Researcher: The target is the CID domain of human SR-related and CTD-associated factor 4: MDAVNAFNQELFSLMDMKPPISRAKMILITKAAIKAIKLYKHVVQIVEKFIKKCKPEYKVPGLYVIDSIVRQSRHQFGTDKDVFGPRFSKNITATFQYLYLCPSEDKSKIVRVLNLWQKNGVFKIEIIQPLLDMAAGTS

The starting minibinder is: MLLTVEDWEKVEAFLREAEAASGEEGEALRFLNKFLAEALKAYLENPTPETAKKVVDNIENIESFEIYE

Predicted structure:
Amino acid sequence: MDAVNAFNQELFSLMDMKPPISRAKMILITKAAIKAIKLYKHVVQIVEKFIKKCKPEYKVPGLYVIDSIVRQSRHQFGTDKDVFGPRFSKNITATFQYLYLCPSEDKSKIVRVLNLWQKNGVFKIEIIQPLLDMAAGTS
Amino acid sequence: MLLTVEDWEKVEAFLREAEAASGEEGEALRFLNKFLAEALKAYLENPTPETAKKVVDNIENIESFEIYE
């Protein structure tokens, strides 16, 4: 529980910063998530809450947090042992509905991450394609 | 040689950067360099395509954080 509280504090401190978020801050958020891996369901829930509640300028930073946690977990534990990717996928459609409330100039950044996820096999195309299709429905 | 000169230059740069950094930046870089150092140790003990790939994977993982800004 202490590790989850530390992660929550690290993540929500983003709202005191001006994007783009520094490399160091992204790494420390990621480190805190990994440190809390025994409670990964709470970690994912906290990220989903942040994305839902944050102002538009923090939507892409929130997506980058998802990407960095999943990518580090796949790197550190192996693609077959990563618990974060599968857990994020459970509510990923709802999460992206909030992510697309980003500024219009940030939409291309979301699409870029989705394309990288497809290329690198982070999620199956059945998960990715609907998220890409959402981009076409937003302005 | 399984690791290239470019690969070694990147490893040395990452280790040097972490040693020179303080505060939160230093903590962040040392977290990632821990995994790089473990992969490098395995490679030096047994240089194979698989151990070299793990070093390269760590180089790429560290570099990927740069794209967030």

Modeller: All structures and binding effects here are computed predictions, not laboratory measurements.

Researcher: Binder A28 sits against target A24, I27 and L28, while binder N61 hydrogen-bonds to target R71 and Q72 and touches H75. Is A28I+N61Y harmful or helpful?

Modeller: Very harmful, the prediction suggests. The binder cannot be placed reliably, so its new contacts are unknown. Either larger side chain might crowd the interface.

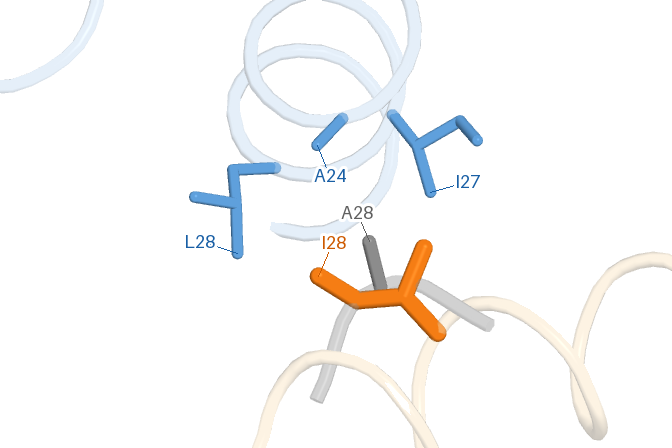
A28I beside target A24, I27 and L28, with the old side chain gray, the new one orange and target residues blue. These views use one predicted model apiece and draw its polar contacts as dashes; the text counts only contacts that most of the models share.

Researcher: Binder F31 rests on target K31, and binder E69 grazes target P20 through R23. How would F31Y+E69Q change engagement with the target?

Modeller: It strengthens predicted engagement and becomes the parent sequence. Y31 keeps the contact and hydrogen-bonds to target Q76, while Q69 bonds to target I21's backbone. These gains may outweigh the hydrogen bonds lost to target R71.

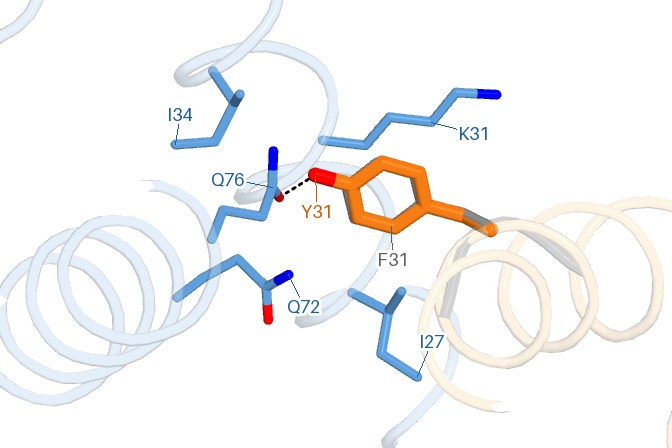
F31Y near target K31 and Q76.

Researcher: Binder F35 touches target Q76, and binder F65 lies against target R23, M26, I27 and T30. Does F35M+F65W disrupt association?

Modeller: No, modelled association is essentially unaffected, and the parent sequence stays. M35 still meets target Q76, and W65 adds target S68 and Q72. Losses elsewhere, including binder E25's salt bridge, may offset that.

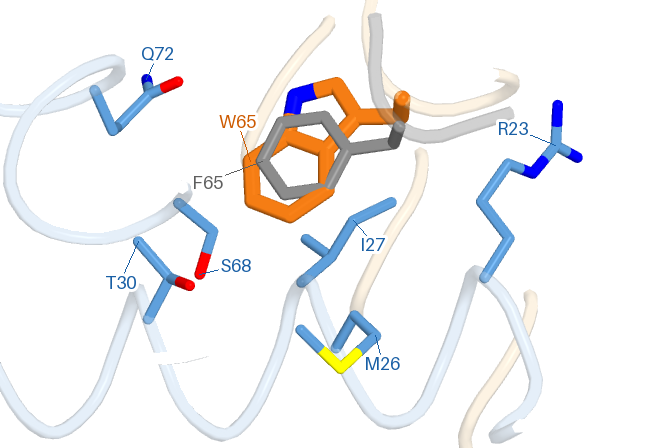
F65W among target R23, M26, I27, T30, S68 and Q72.

Researcher: Binder E27 touches target L28 and forms a salt bridge with K31; binder N58 hydrogen-bonds to target H75. Is E27Y+N58K likely to strengthen binding?

Modeller: No, it is predicted to weaken it greatly. K58 keeps the hydrogen bond, but Y27 makes no lasting contact. Losing the charge pair is a plausible cause, though neither mutation is isolated.

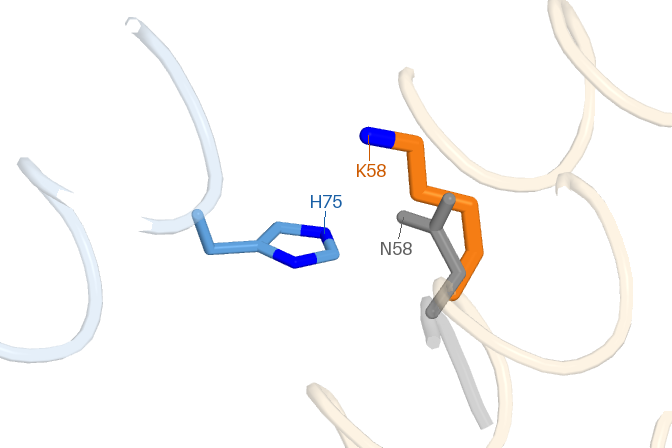
N58K beside target H75.

Researcher: Binder M1 has no stable contact, and binder I67 hydrogen-bonds through its backbone to target R112. Say whether M1G+I67F hurts or helps binding.

Modeller: It helps slightly in the prediction, and both mutations carry forward. G1 stays uninvolved, while F67 nestles against target Y64, R112, V113 and L116. Covering that largely hydrophobic patch probably supplies the gain.

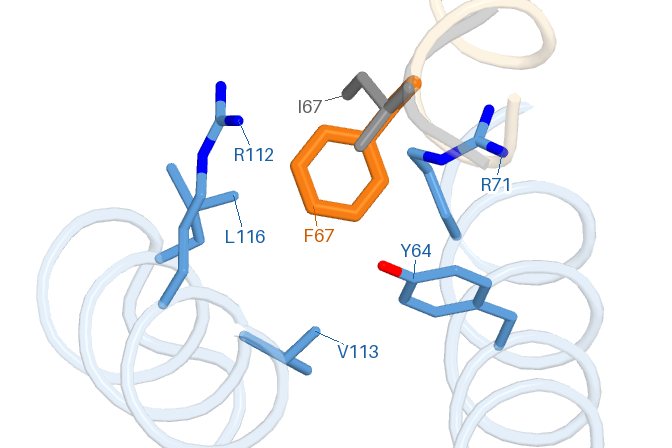
I67F near target Y64, R112, V113 and L116.

Researcher: Binder E25 forms a salt bridge with target R23, which binder L29 only brushes. Is E25I+L29Y harmful or helpful?

Modeller: Neither, by the prediction, so it is set aside. I25 meets target A24, and Y29 meets target R23 and I27. Binder E17 and E66 also lose their salt bridges, so packing seems merely to replace charge pairing.

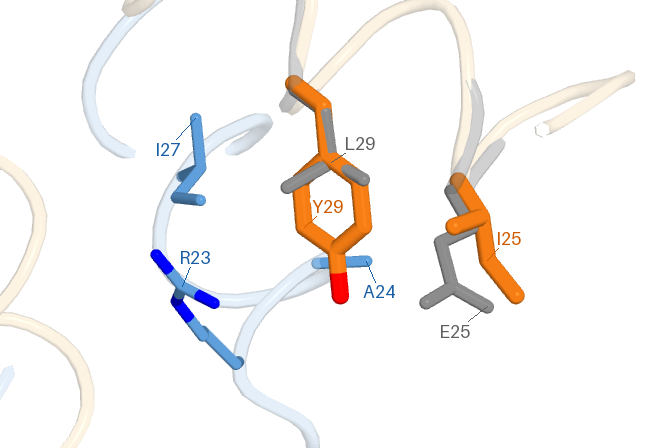
E25I+L29Y beside target R23, A24 and I27.

Researcher: Binder N61 now bonds to target Q72 and touches H75, while binder F65 still covers the patch around target I27. How would N61F+F65W change engagement?

Modeller: Computed engagement is about unchanged, and the parent sequence stands. F61 lies along target R71, Q72 and H75, and W65 adds target S68. Binder Y31's hydrogen bond and E66's salt bridge disappear, perhaps cancelling the extra packing.

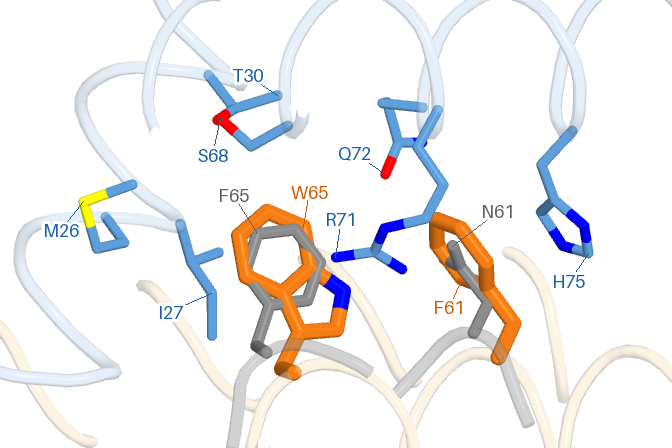
N61F+F65W near target I27, S68, R71, Q72 and H75.

Researcher: With binder E25 paired to target R23 and binder F35 against target Q76, does E25Y+F35N disrupt association?

Modeller: Yes, predicted association is severely disrupted. Y25 hydrogen-bonds to target R23 and touches A24, but N35 hardly reaches the target. Binder E27 and A28 also lose contacts, suggesting that the second helix sits less well.

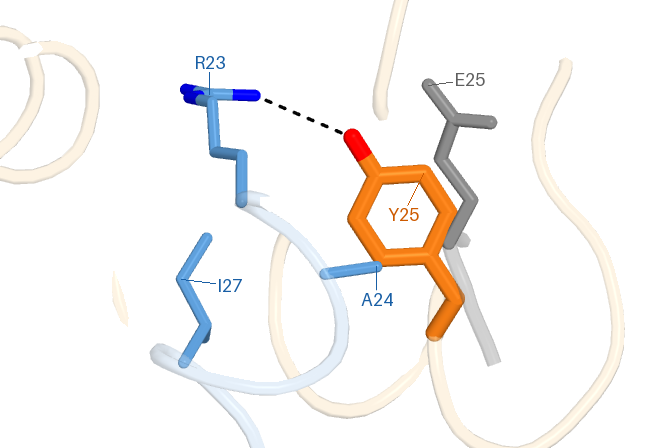
E25Y beside target R23, A24 and I27.

Researcher: Binder E12 has no lasting target contact, and binder F65 rests on target R23, M26, I27 and T30. Is E12K+F65W likely to strengthen binding?

Modeller: Yes, a slight gain is predicted, making this the parent sequence. K12 finds no partner, W65 extends to target S68 and Q72, and binder Y31 gains target I27. The broader ring may help, but earlier steps with W65 are neutral, so the credit is uncertain.

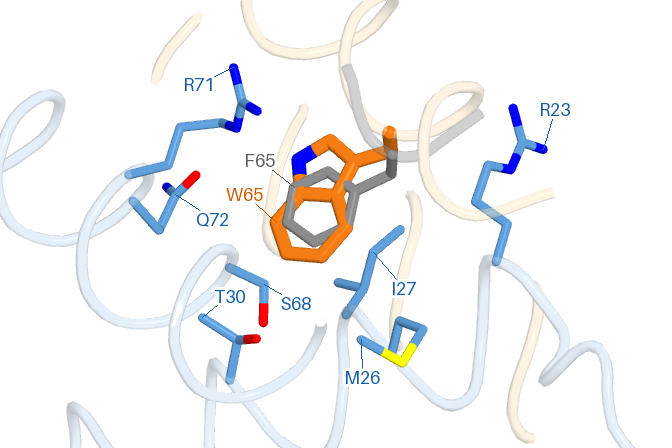
F65W amid target M26, I27, T30, S68 and Q72.

Researcher: Binder F35 leans on target Q76, and binder W65 spans that wider patch. Say whether F35P+W65F hurts or helps.

Modeller: Neither, as modelled, so the parent sequence remains. P35 loses contact, and F65 keeps only target M26, I27 and T30. The contacts don't explain this tolerance, especially as proline usually strains a helix.

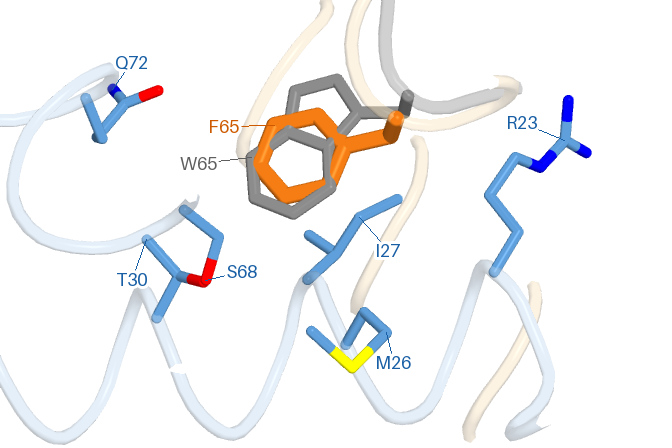
W65F near target M26, I27 and T30.

Researcher: Near binder W65, binder F67 covers target Y64, R112, V113 and L116. Is W65V+F67D harmful or helpful?

Modeller: Harmful, according to the prediction. V65 reaches only target R23 and I27. Binder D67 gains a salt bridge to target R71 and a backbone hydrogen bond to R112, apparently too little to replace the packing of both rings.

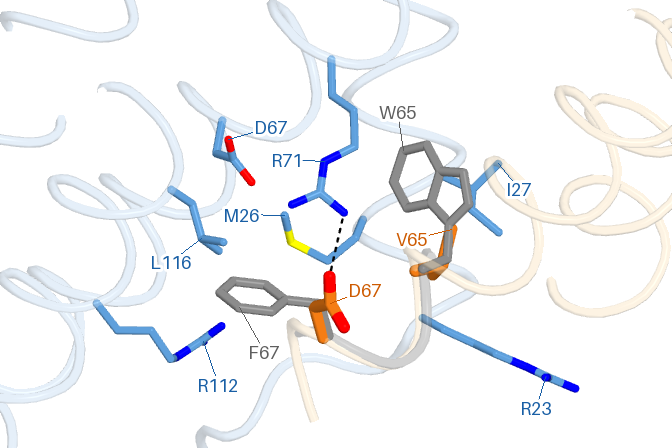
W65V+F67D among target R23, I27, R71 and R112.

Researcher: Binder E17 forms a salt bridge with target R23, and binder L32 touches target I27. How would E17W+L32S change engagement?

Modeller: It weakens predicted engagement. W17 lies against target R23 without balancing its charge, and small, polar S32 scarcely reaches target I27. Either loss could be responsible.

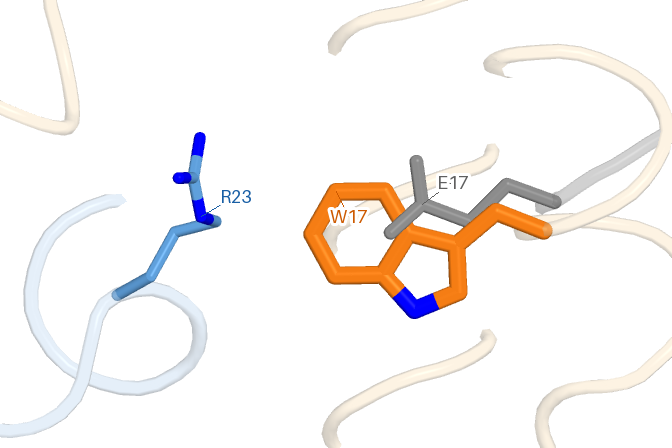
E17W beside target R23.

Researcher: Binder D57 skims target H75, while binder N61 touches it and bonds to target Q72. Does D57Q+N61A disrupt association?

Modeller: No, computed association is much the same, and neither mutation is kept. Q57 stays peripheral, and A61 retains only target H75, suggesting the hydrogen bond is dispensable.

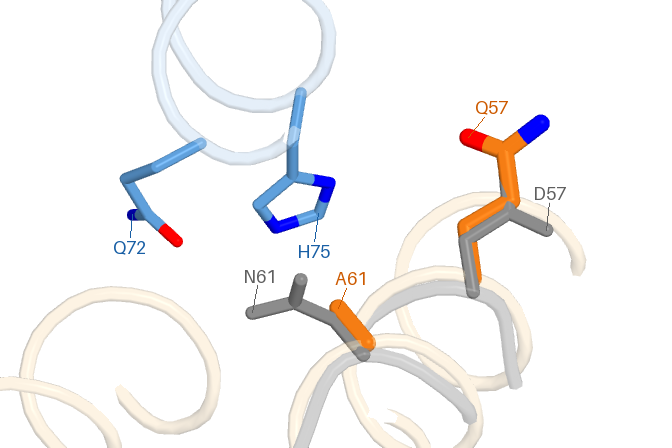
D57Q+N61A near target Q72 and H75.

Researcher: Binder W65 covers the patch around target M26 and T30, and binder E66 pairs with target R23. Is W65V+E66Y likely to strengthen binding?

Modeller: No, expected binding is far weaker. V65 again holds only target R23 and I27, while Y66 touches and hydrogen-bonds to target R23. Losing a ring and a salt bridge together probably accounts for it.

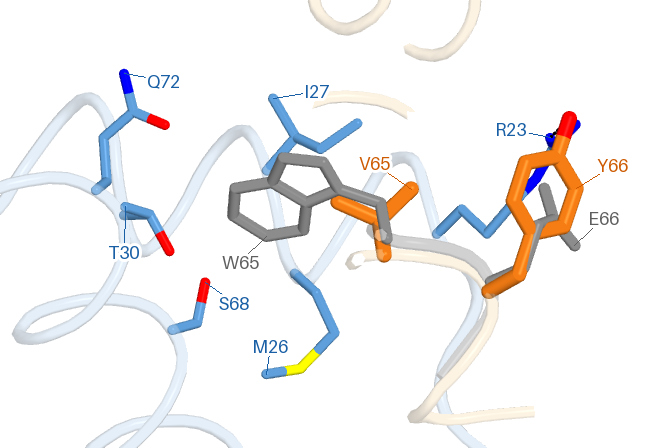
W65V+E66Y beside target R23, M26, I27 and T30.

Researcher: Binder W65 has that same patch, while binder Q69 bonds to target I21's backbone and touches R23. Say whether W65Y+Q69S hurts or helps.

Modeller: Neither, in the prediction, leaving the parent sequence in place. Y65 contacts target R23, M26, I27 and R71 and hydrogen-bonds to Q72, while S69 only grazes target P20 and I21. Another aromatic ring seems an adequate substitute.

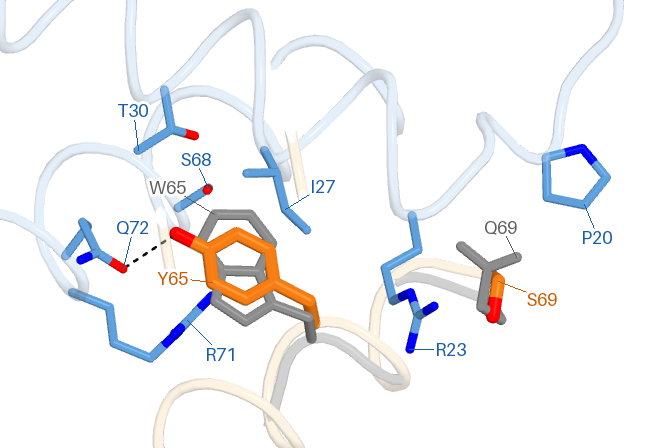
W65Y+Q69S near target P20, R23, I27, R71 and Q72.

Researcher: Binder Y31 touches target I27 and K31 and bonds to Q76; binder Q69 still meets target I21 and R23. Is Y31W+Q69E harmful or helpful?

Modeller: Neither, as computed, so it is not adopted. W31 trades the hydrogen bond for contact with target Q72. E69 forms a salt bridge with target R23 as binder E66 loses its own, so the exchanges may balance.

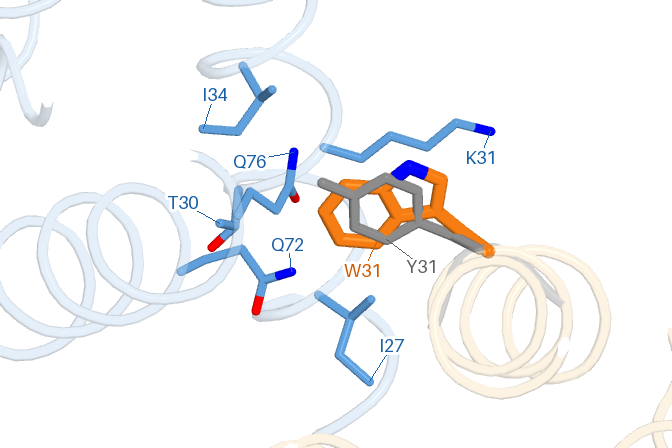
Y31W beside target I27, K31, Q72 and Q76.

Researcher: Which design comes out best?

Modeller: The one carrying M1G+E12K+F31Y+F65W+I67F+E69Q, predicted to be far better than the start: GLLTVEDWEKVKAFLREAEAASGEEGEALRYLNKFLAEALKAYLENPTPETAKKVVDNIENIESWEFYQ

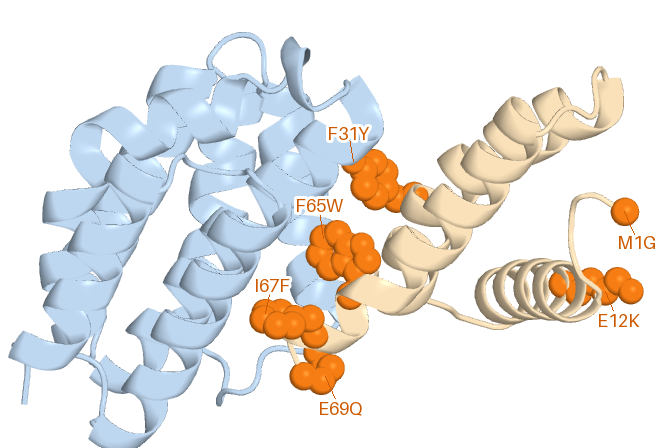
The final complex, with the target pale blue, the binder pale orange and side chains that differ from the start as orange spheres.

Researcher: What does this target want from a binder?

Modeller: The predictions favor aromatic rings on the binder's third helix: at 65 against target M26, I27 and T30, and at 67 against target Y64, V113 and L116. Binder Y68, never varied, adds packing and hydrogen bonds to target D67 and R71.

On the second helix, they favor an aromatic at 31, with small A28 and hydrophobic L32 facing target I27. Acidic residues complete the interface: binder E17 and E66 pair with target R23, and binder E27 with target K31. Binder positions 61 and 69 accept several substitutions.

Because the mutations come in pairs, the warnings are tentative. The predictions disfavor valine at binder position 65, aspartate at 67, isoleucine at 28, small polar residues at 32 or 35, and aromatics in place of the glutamates at 17, 27 or 66.